# Mutating a nanobody against a Fretibacterium toxin-antitoxin protein

The target is the cytotoxic translational repressor of a toxin-antitoxin stability system from Fretibacterium.

Target sequence: MMWTVTVMPTAEKQLARIPNPDKGRILAAIVALEDGIEGRDVRPLAGGRDYRLRVGKWRVLMDVDDENLAIYINRVGPRGDVYK

Starting nanobody, numbered sequentially: QVQLQESGGGLVQPGGSLRLSCAASGRTGSLKYMGWFRQAPGKGREFVASIKWSSGSTDYTDSVKGRFTISRDNAKNTMYLQMNNLKPEDTATYYCARSLVRLLLIDDPDEVHWGQGTQVTVSS

Predicted starting complex, target first:
Amino acid sequence: MMWTVTVMPTAEKQLARIPNPDKGRILAAIVALEDGIEGRDVRPLAGGRDYRLRVGKWRVLMDVDDENLAIYINRVGPRGDVYK
Amino acid sequence: QVQLQESGGGLVQPGGSLRLSCAASGRTGSLKYMGWFRQAPGKGREFVASIKWSSGSTDYTDSVKGRFTISRDNAKNTMYLQMNNLKPEDTATYYCARSLVRLLLIDDPDEVHWGQGTQVTVSS
Repeated sequence: MMWTVTVMPTAEKQLARIPNPDKGRILAAIVALEDGIEGRDVRPLAGGRDYRLRVGKWRVLMDVDDENLAIYINRVGPRGDVYK
Repeated sequence: QVQLQESGGGLVQPGGSLRLSCAASGRTGSLKYMGWFRQAPGKGREFVASIKWSSGSTDYTDSVKGRFTISRDNAKNTMYLQMNNLKPEDTATYYCARSLVRLLLIDDPDEVHWGQGTQVTVSS
């Protein structure tokens, strides 16, 4: 089943500031979510329906909408910063 | 995965025209951003033009403004680059690209999906 992945404006700005090769690795991992989250390093966040994807030292916060097969990438950052 | 196939390159004299095509297949829903990069021998890949798939909004590098036009056909999942008034400095391999983010934000070829490339040679 094919998922629609949308990188939201905040996450896009955060990605633009990340130096390569990490930026490229993160983008590749986000593109791979178009095939779904199964088999990926994805965990639910405590107290919500949001999820995080781990890419090395980086975290990708996302909203997973199973009903519409849509994933929204809300934030990208290092572990300590991405949650707030 | 999306698969990208470029076509339409060739040999042309200065002042001539070519139209490049990029057909997207496989995962073609929500293409987001598509565009063209080019690479001359011994140089890095450089941004040429992009189109936001949903709106048709376009961006161009300065050296091609007024000469190149990017467009798309949603029904065919195909993007085009009309290249007019071609100059020797336009000689390069042209690559079709797809990204979930604006292509102007791409610094490195490893950040996007690429086609195999099509050669454009502008020589007398």

All structures and binding outcomes here are a computer model's predictions about the interface, not measurements.

## Variant 1

The starting nanobody is the template, meaning the best design so far. Its CDR1 Arg27 packs against target Met2, hydrogen-bonds to the Trp3 backbone and forms salt bridges with Glu34 and Asp35. Ser30 grazes target Thr4 and Glu34, while CDR3 Val101 rests against Val7, Glu12 and Leu27. What do Arg27Lys, Ser30Gly and Val101Leu do together?

Prediction: The variant scores far below the template and cannot be placed reliably. Lysine may not reproduce arginine's hydrogen bonds, but any of the mutations could be responsible.

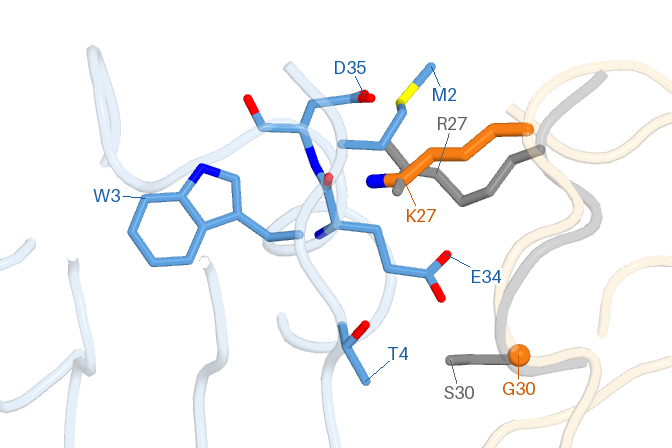
Arg27Lys and Ser30Gly on the template's pose near target Met2, Glu34 and Asp35, with old side chains gray, new ones orange and target residues blue. The close-ups each come from a single predicted structure, whose polar contacts are dashed; the text goes by what most predictions agree on, which may be fewer bonds.

## Variant 2

CDR3 Leu100 meets a hydrophobic patch of target strand (Val5) and helix (Ile30, Val31). Does Leu100Ile suit it?

Prediction: Binding is predicted to be worse, and the pose is uncertain. Isoleucine is equally large but branches nearer the backbone, suggesting that shape matters here.

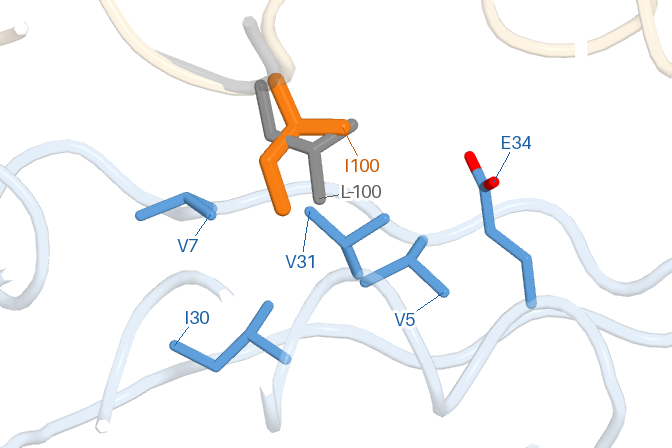
Leu100Ile beside target Val5, Ile30 and Val31.

## Variant 3

CDR1 Lys32 hydrogen-bonds to Thr6 on the target's strand. How does Lys32Ile fare?

Prediction: It underperforms badly in silico, with no dependable pose. Isoleucine's side chain cannot make that bond, a possible cause.

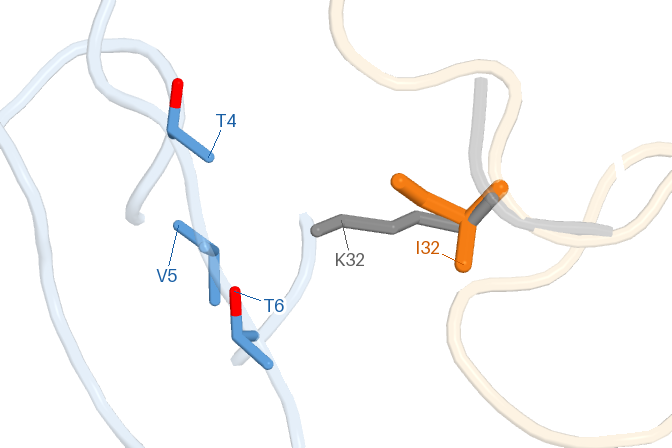
Lys32Ile on the template's pose, near target Thr4, Val5 and Thr6.

## Variant 4

What happens when Leu100Trp brings a larger hydrophobe to leucine's partners, target Val5, Ile30 and Val31?

Prediction: A much weaker binder is expected, and its placement is unresolved. The indole ring is probably too bulky.

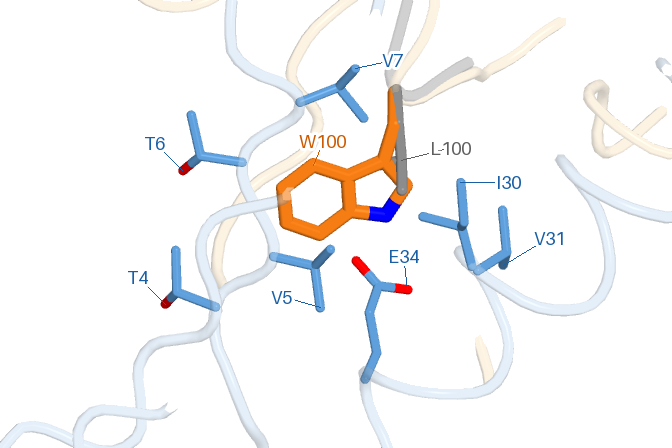
Leu100Trp on the template's pose, among target Val5, Ile30 and Val31.

## Variant 5

Lys32Tyr swaps the amine that bonds to target Thr6 for an aromatic ring bearing a hydroxyl. What follows?

Prediction: This scores far below the template, without a trustworthy pose. Hydrogen-bonding ability alone seems insufficient, so lysine's charge or flexible reach may matter.

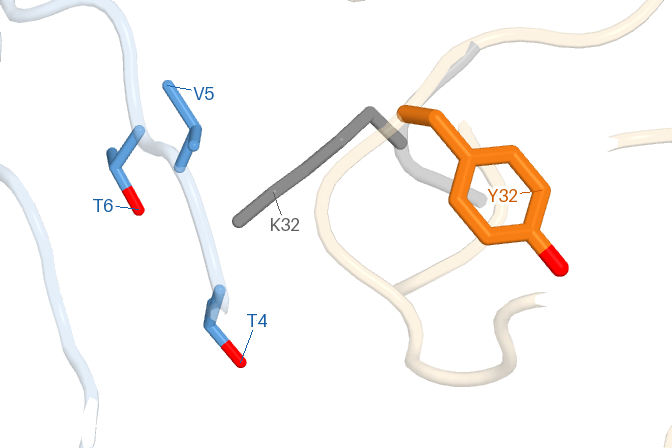
Lys32Tyr on the template's pose, near target Thr6.

## Variant 6

In CDR3, Arg98 forms a salt bridge with target Glu34, Arg102 forms one with Glu12, and Asp108 brushes Asn20. What is the effect of Arg98Asn, Arg102Phe and Asp108Asn?

Prediction: The combination is predicted to bind worse, in an uncertain orientation. Removing two salt bridges is a plausible reason, though no mutation is isolated.

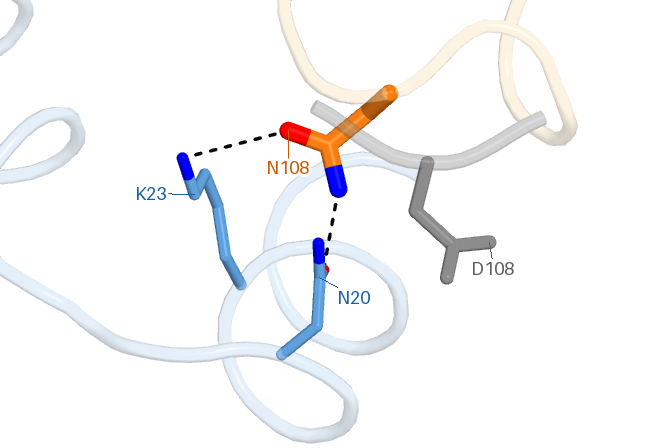
Asp108Asn near target Asn20 and Lys23.

## Variant 7

CDR3 Ile106 only skims the target's helical Lys23 and Leu27. Does Ile106Thr matter?

Prediction: The variant is expected to be a far weaker binder, and the model cannot settle on a pose. Such light contacts hardly explain this, but the hydrophobic side chain may support the loop's shape.

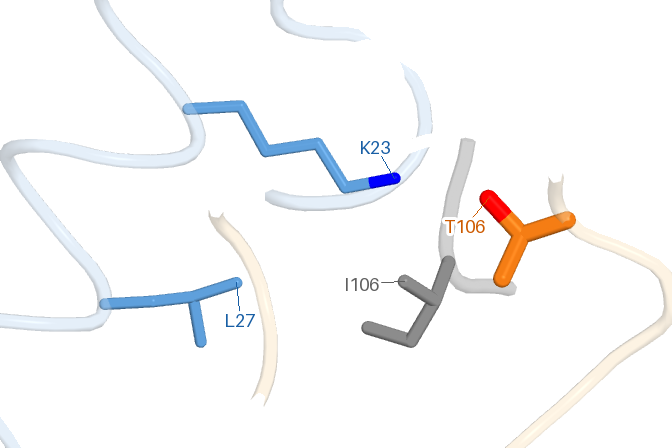
Ile106Thr on the template's pose, near target Lys23 and Leu27.

## Variant 8

Binder Lys32 bonds to target Thr6, Arg98 pairs with Glu34, and Val101 contacts Val7, Glu12 and Leu27. How do Lys32Met, Arg98Gln and Val101Asn compare?

Prediction: They score far lower and yield no reliable complex. Two positive charges disappear and a packing residue turns polar, any of which could contribute.

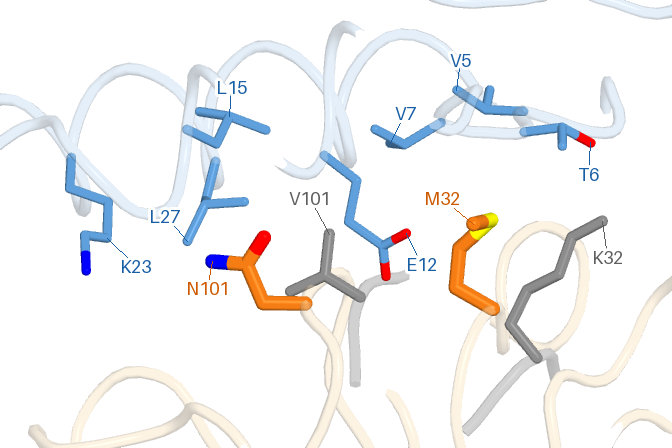
Val101Asn and Lys32Met near target Thr6, Val7, Glu12 and Leu27.

## Variant 9

Arg98Tyr and Arg102Lys alter the partners of target Glu34 and Glu12, while Ile106Thr changes the residue skimming Lys23 and Leu27. What results?

Prediction: The variant underperforms in silico, with its pose in doubt. The drop is smaller than for Ile106Thr alone, so the effects apparently do not simply add.

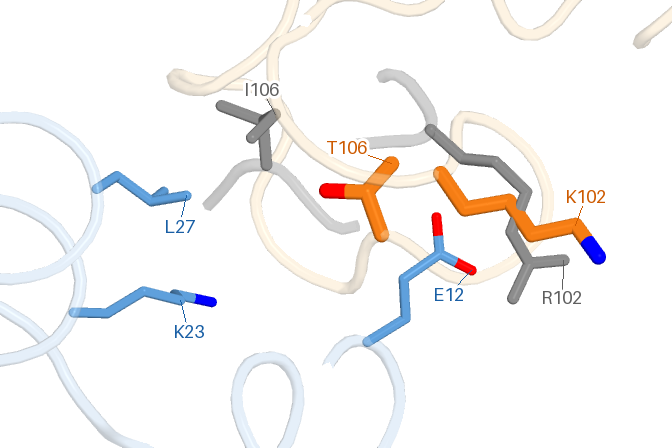
Arg102Lys and Ile106Thr near target Glu12, Lys23 and Leu27.

## Variant 10

CDR3 Asp108 makes only glancing contact with Asn20 in a target loop. What does Asp108Gly do?

Prediction: It is predicted to bind far better and becomes the template. Glycine also just brushes Asn20, so the contacts do not explain the gain. It may let CDR3 adopt a backbone shape that aspartate disfavors.

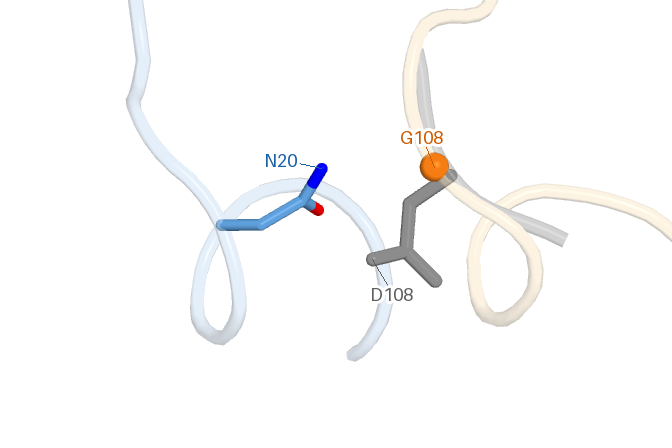
Asp108Gly beside target Asn20.

## Variant 11

CDR3 Glu111 hydrogen-bonds to target Asn20, forms a salt bridge with Lys23 and lies against Leu27. How does Glu111Ile change things?

Prediction: This variant outperforms the template in silico and replaces it. Ile111 has no consistent target contact, but binder Asp110 now forms a salt bridge with Lys23 and bonds to the Gly24 backbone. The loop seems to rearrange so that a neighboring acid takes over.

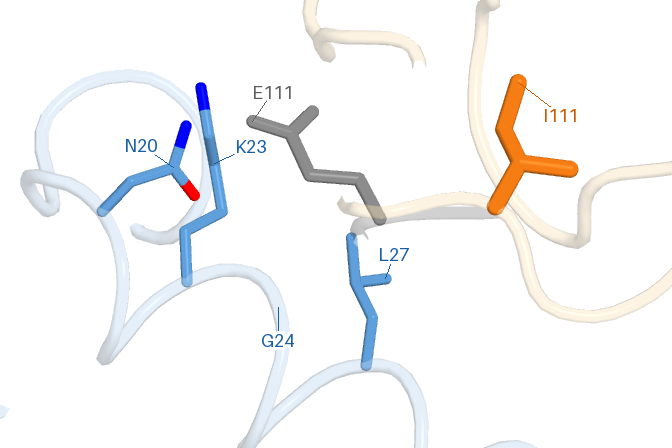
Glu111Ile near target Asn20, Lys23, Gly24 and Leu27.

## Variant 12

Binder Leu100 sits against target Val5, Ile30 and Val31, Val101 against Val7 and Glu12, and Asp107 hydrogen-bonds to Asn20. What about Leu100Phe, Val101Thr and Asp107Tyr?

Prediction: Much worse binding is predicted, with no credible pose. Phenylalanine may crowd the patch, as tryptophan seems to, but the other mutations could also be costly.

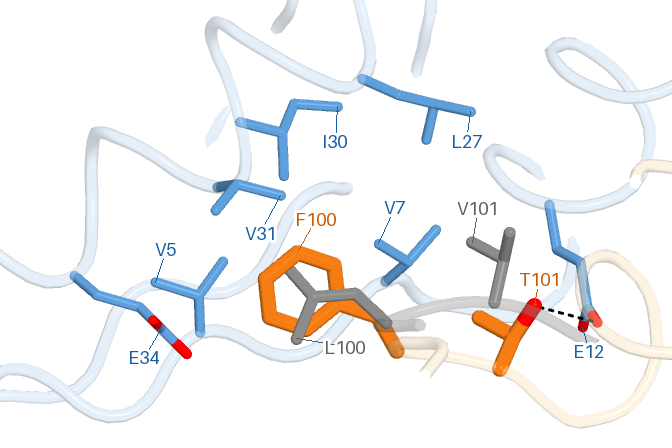
Leu100Phe and Val101Thr near target Val5, Val7, Glu12, Ile30 and Val31.

## Variant 13

CDR1 Ser30 lightly touches target Thr4 and Glu34. Does Ser30Asn make a difference?

Prediction: It scores about level with the template, which is kept. Asn30 packs against target Thr4 and bonds to the Val5 backbone. These gains may be offset by stripping water from the amide.

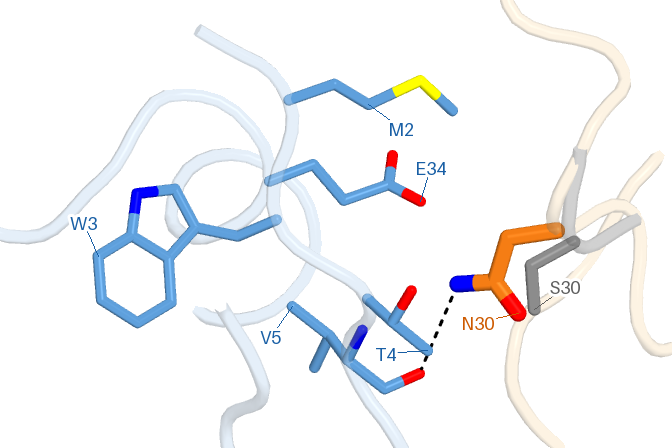
Ser30Asn beside target Thr4 and Val5.

## Variant 14

Binder Ile106 now packs against target Leu27, Asp107 bonds to Asn20, and Asp110 engages Lys23 and Gly24. How do Ile106Leu, Asp107Ser and Asp110Glu perform?

Prediction: A stronger binder is expected, and all three mutations enter the template. Leu106 and Ser107 keep their predecessors' contacts. Glu110 retains the Lys23 salt bridge and trades the Gly24 backbone bond for packing and a hydrogen bond with Asn20. Its longer reach may help, though the credit cannot be divided.

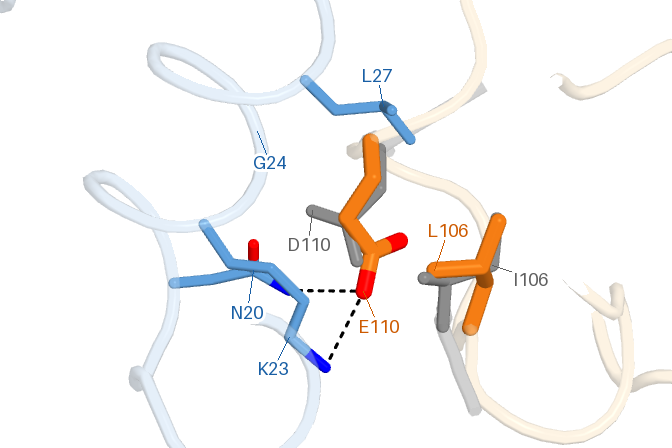
Asp110Glu and Ile106Leu near target Asn20, Lys23, Gly24 and Leu27.

## Variant 15

Binder Arg102 pairs with target Glu12, Ser107 bonds to Asn20, and Glu110 engages Asn20, Lys23 and Gly24. What comes of Arg102Tyr, Ser107Ala and Glu110His?

Prediction: The variant scores far below the template. Tyr102 keeps only a backbone hydrogen bond to Glu12, His110 only the Asn20 bond, and Ala107 no steady contact. Binder Leu105 loses its backbone bond to target Lys23, while His113 gains packing against Val31. The two lost salt bridges probably contribute.

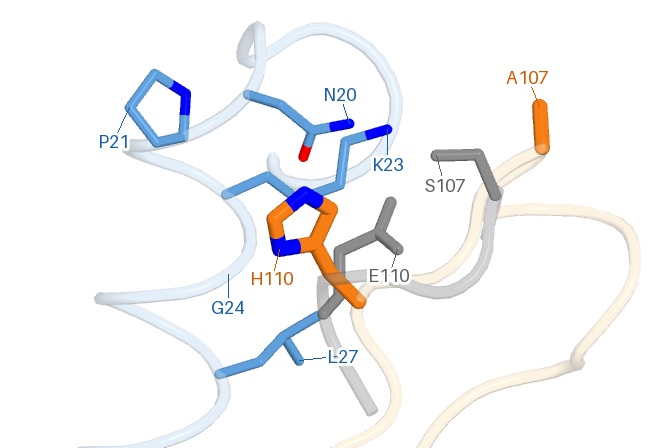
Glu110His and Ser107Ala near target Asn20, Lys23 and Gly24.

## Variant 16

CDR3 Ser99 sits just within reach of target Leu27. What does the more hydrophobic Ser99Ile do?

Prediction: It underperforms heavily in silico and cannot be positioned with confidence. A branched side chain may crowd the interface or distort the loop.

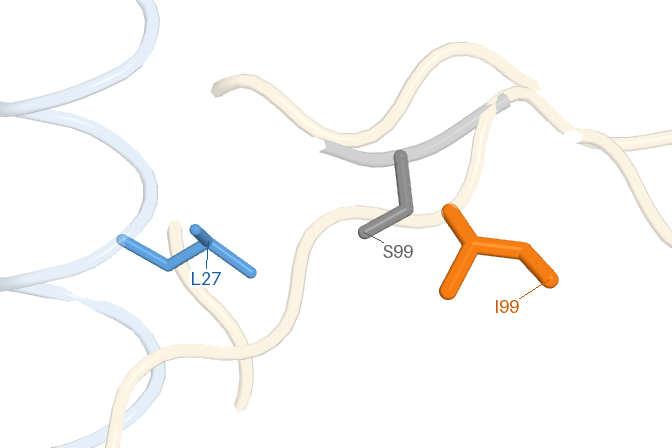
Ser99Ile on the template's pose, near target Leu27.

## What the target wants

Variant 14 is the best design, with a confidently modelled interface and far better predicted binding than the start. It carries Ile106Leu, Asp107Ser, Asp108Gly, Asp110Glu and Glu111Ile, all in CDR3.

Final sequence: QVQLQESGGGLVQPGGSLRLSCAASGRTGSLKYMGWFRQAPGKGREFVASIKWSSGSTDYTDSVKGRFTISRDNAKNTMYLQMNNLKPEDTATYYCARSLVRLLLLSGPEIVHWGQGTQVTVSS

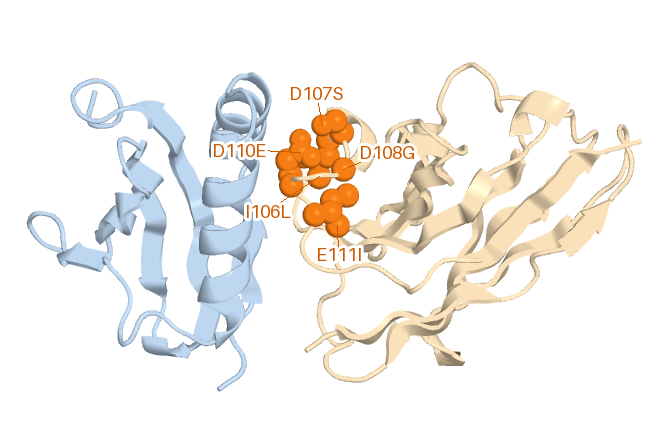
The final complex, with the target pale blue, the binder pale orange and the mutated side chains as orange spheres.

The predictions favor a closely fitted aliphatic core. Binder Leu100 meets target Val5, Ile30 and Val31, while Val101 and Leu106 cover Leu27. Binder Leu105 rests on target Glu12 and Ala16, and Val112 on Ala28 and Val31.

Around that core they favor complementary polar groups: binder Arg27 and Arg98 for target Glu34, Arg102 for Glu12, Lys32 for Thr6, Ser107 for Asn20, and an acid at 110 for Lys23. The arginines are changed only in combinations, so their individual importance is less certain. Glycine at binder position 108 gives the largest predicted gain, and isoleucine is preferred to glutamate at 111, both probably through loop shape.

In the binder, the predictions argue against isoleucine or aromatic rings at 100, replacing Lys32, threonine at 106, isoleucine at 99, and removing salt bridges that no neighbor can take over.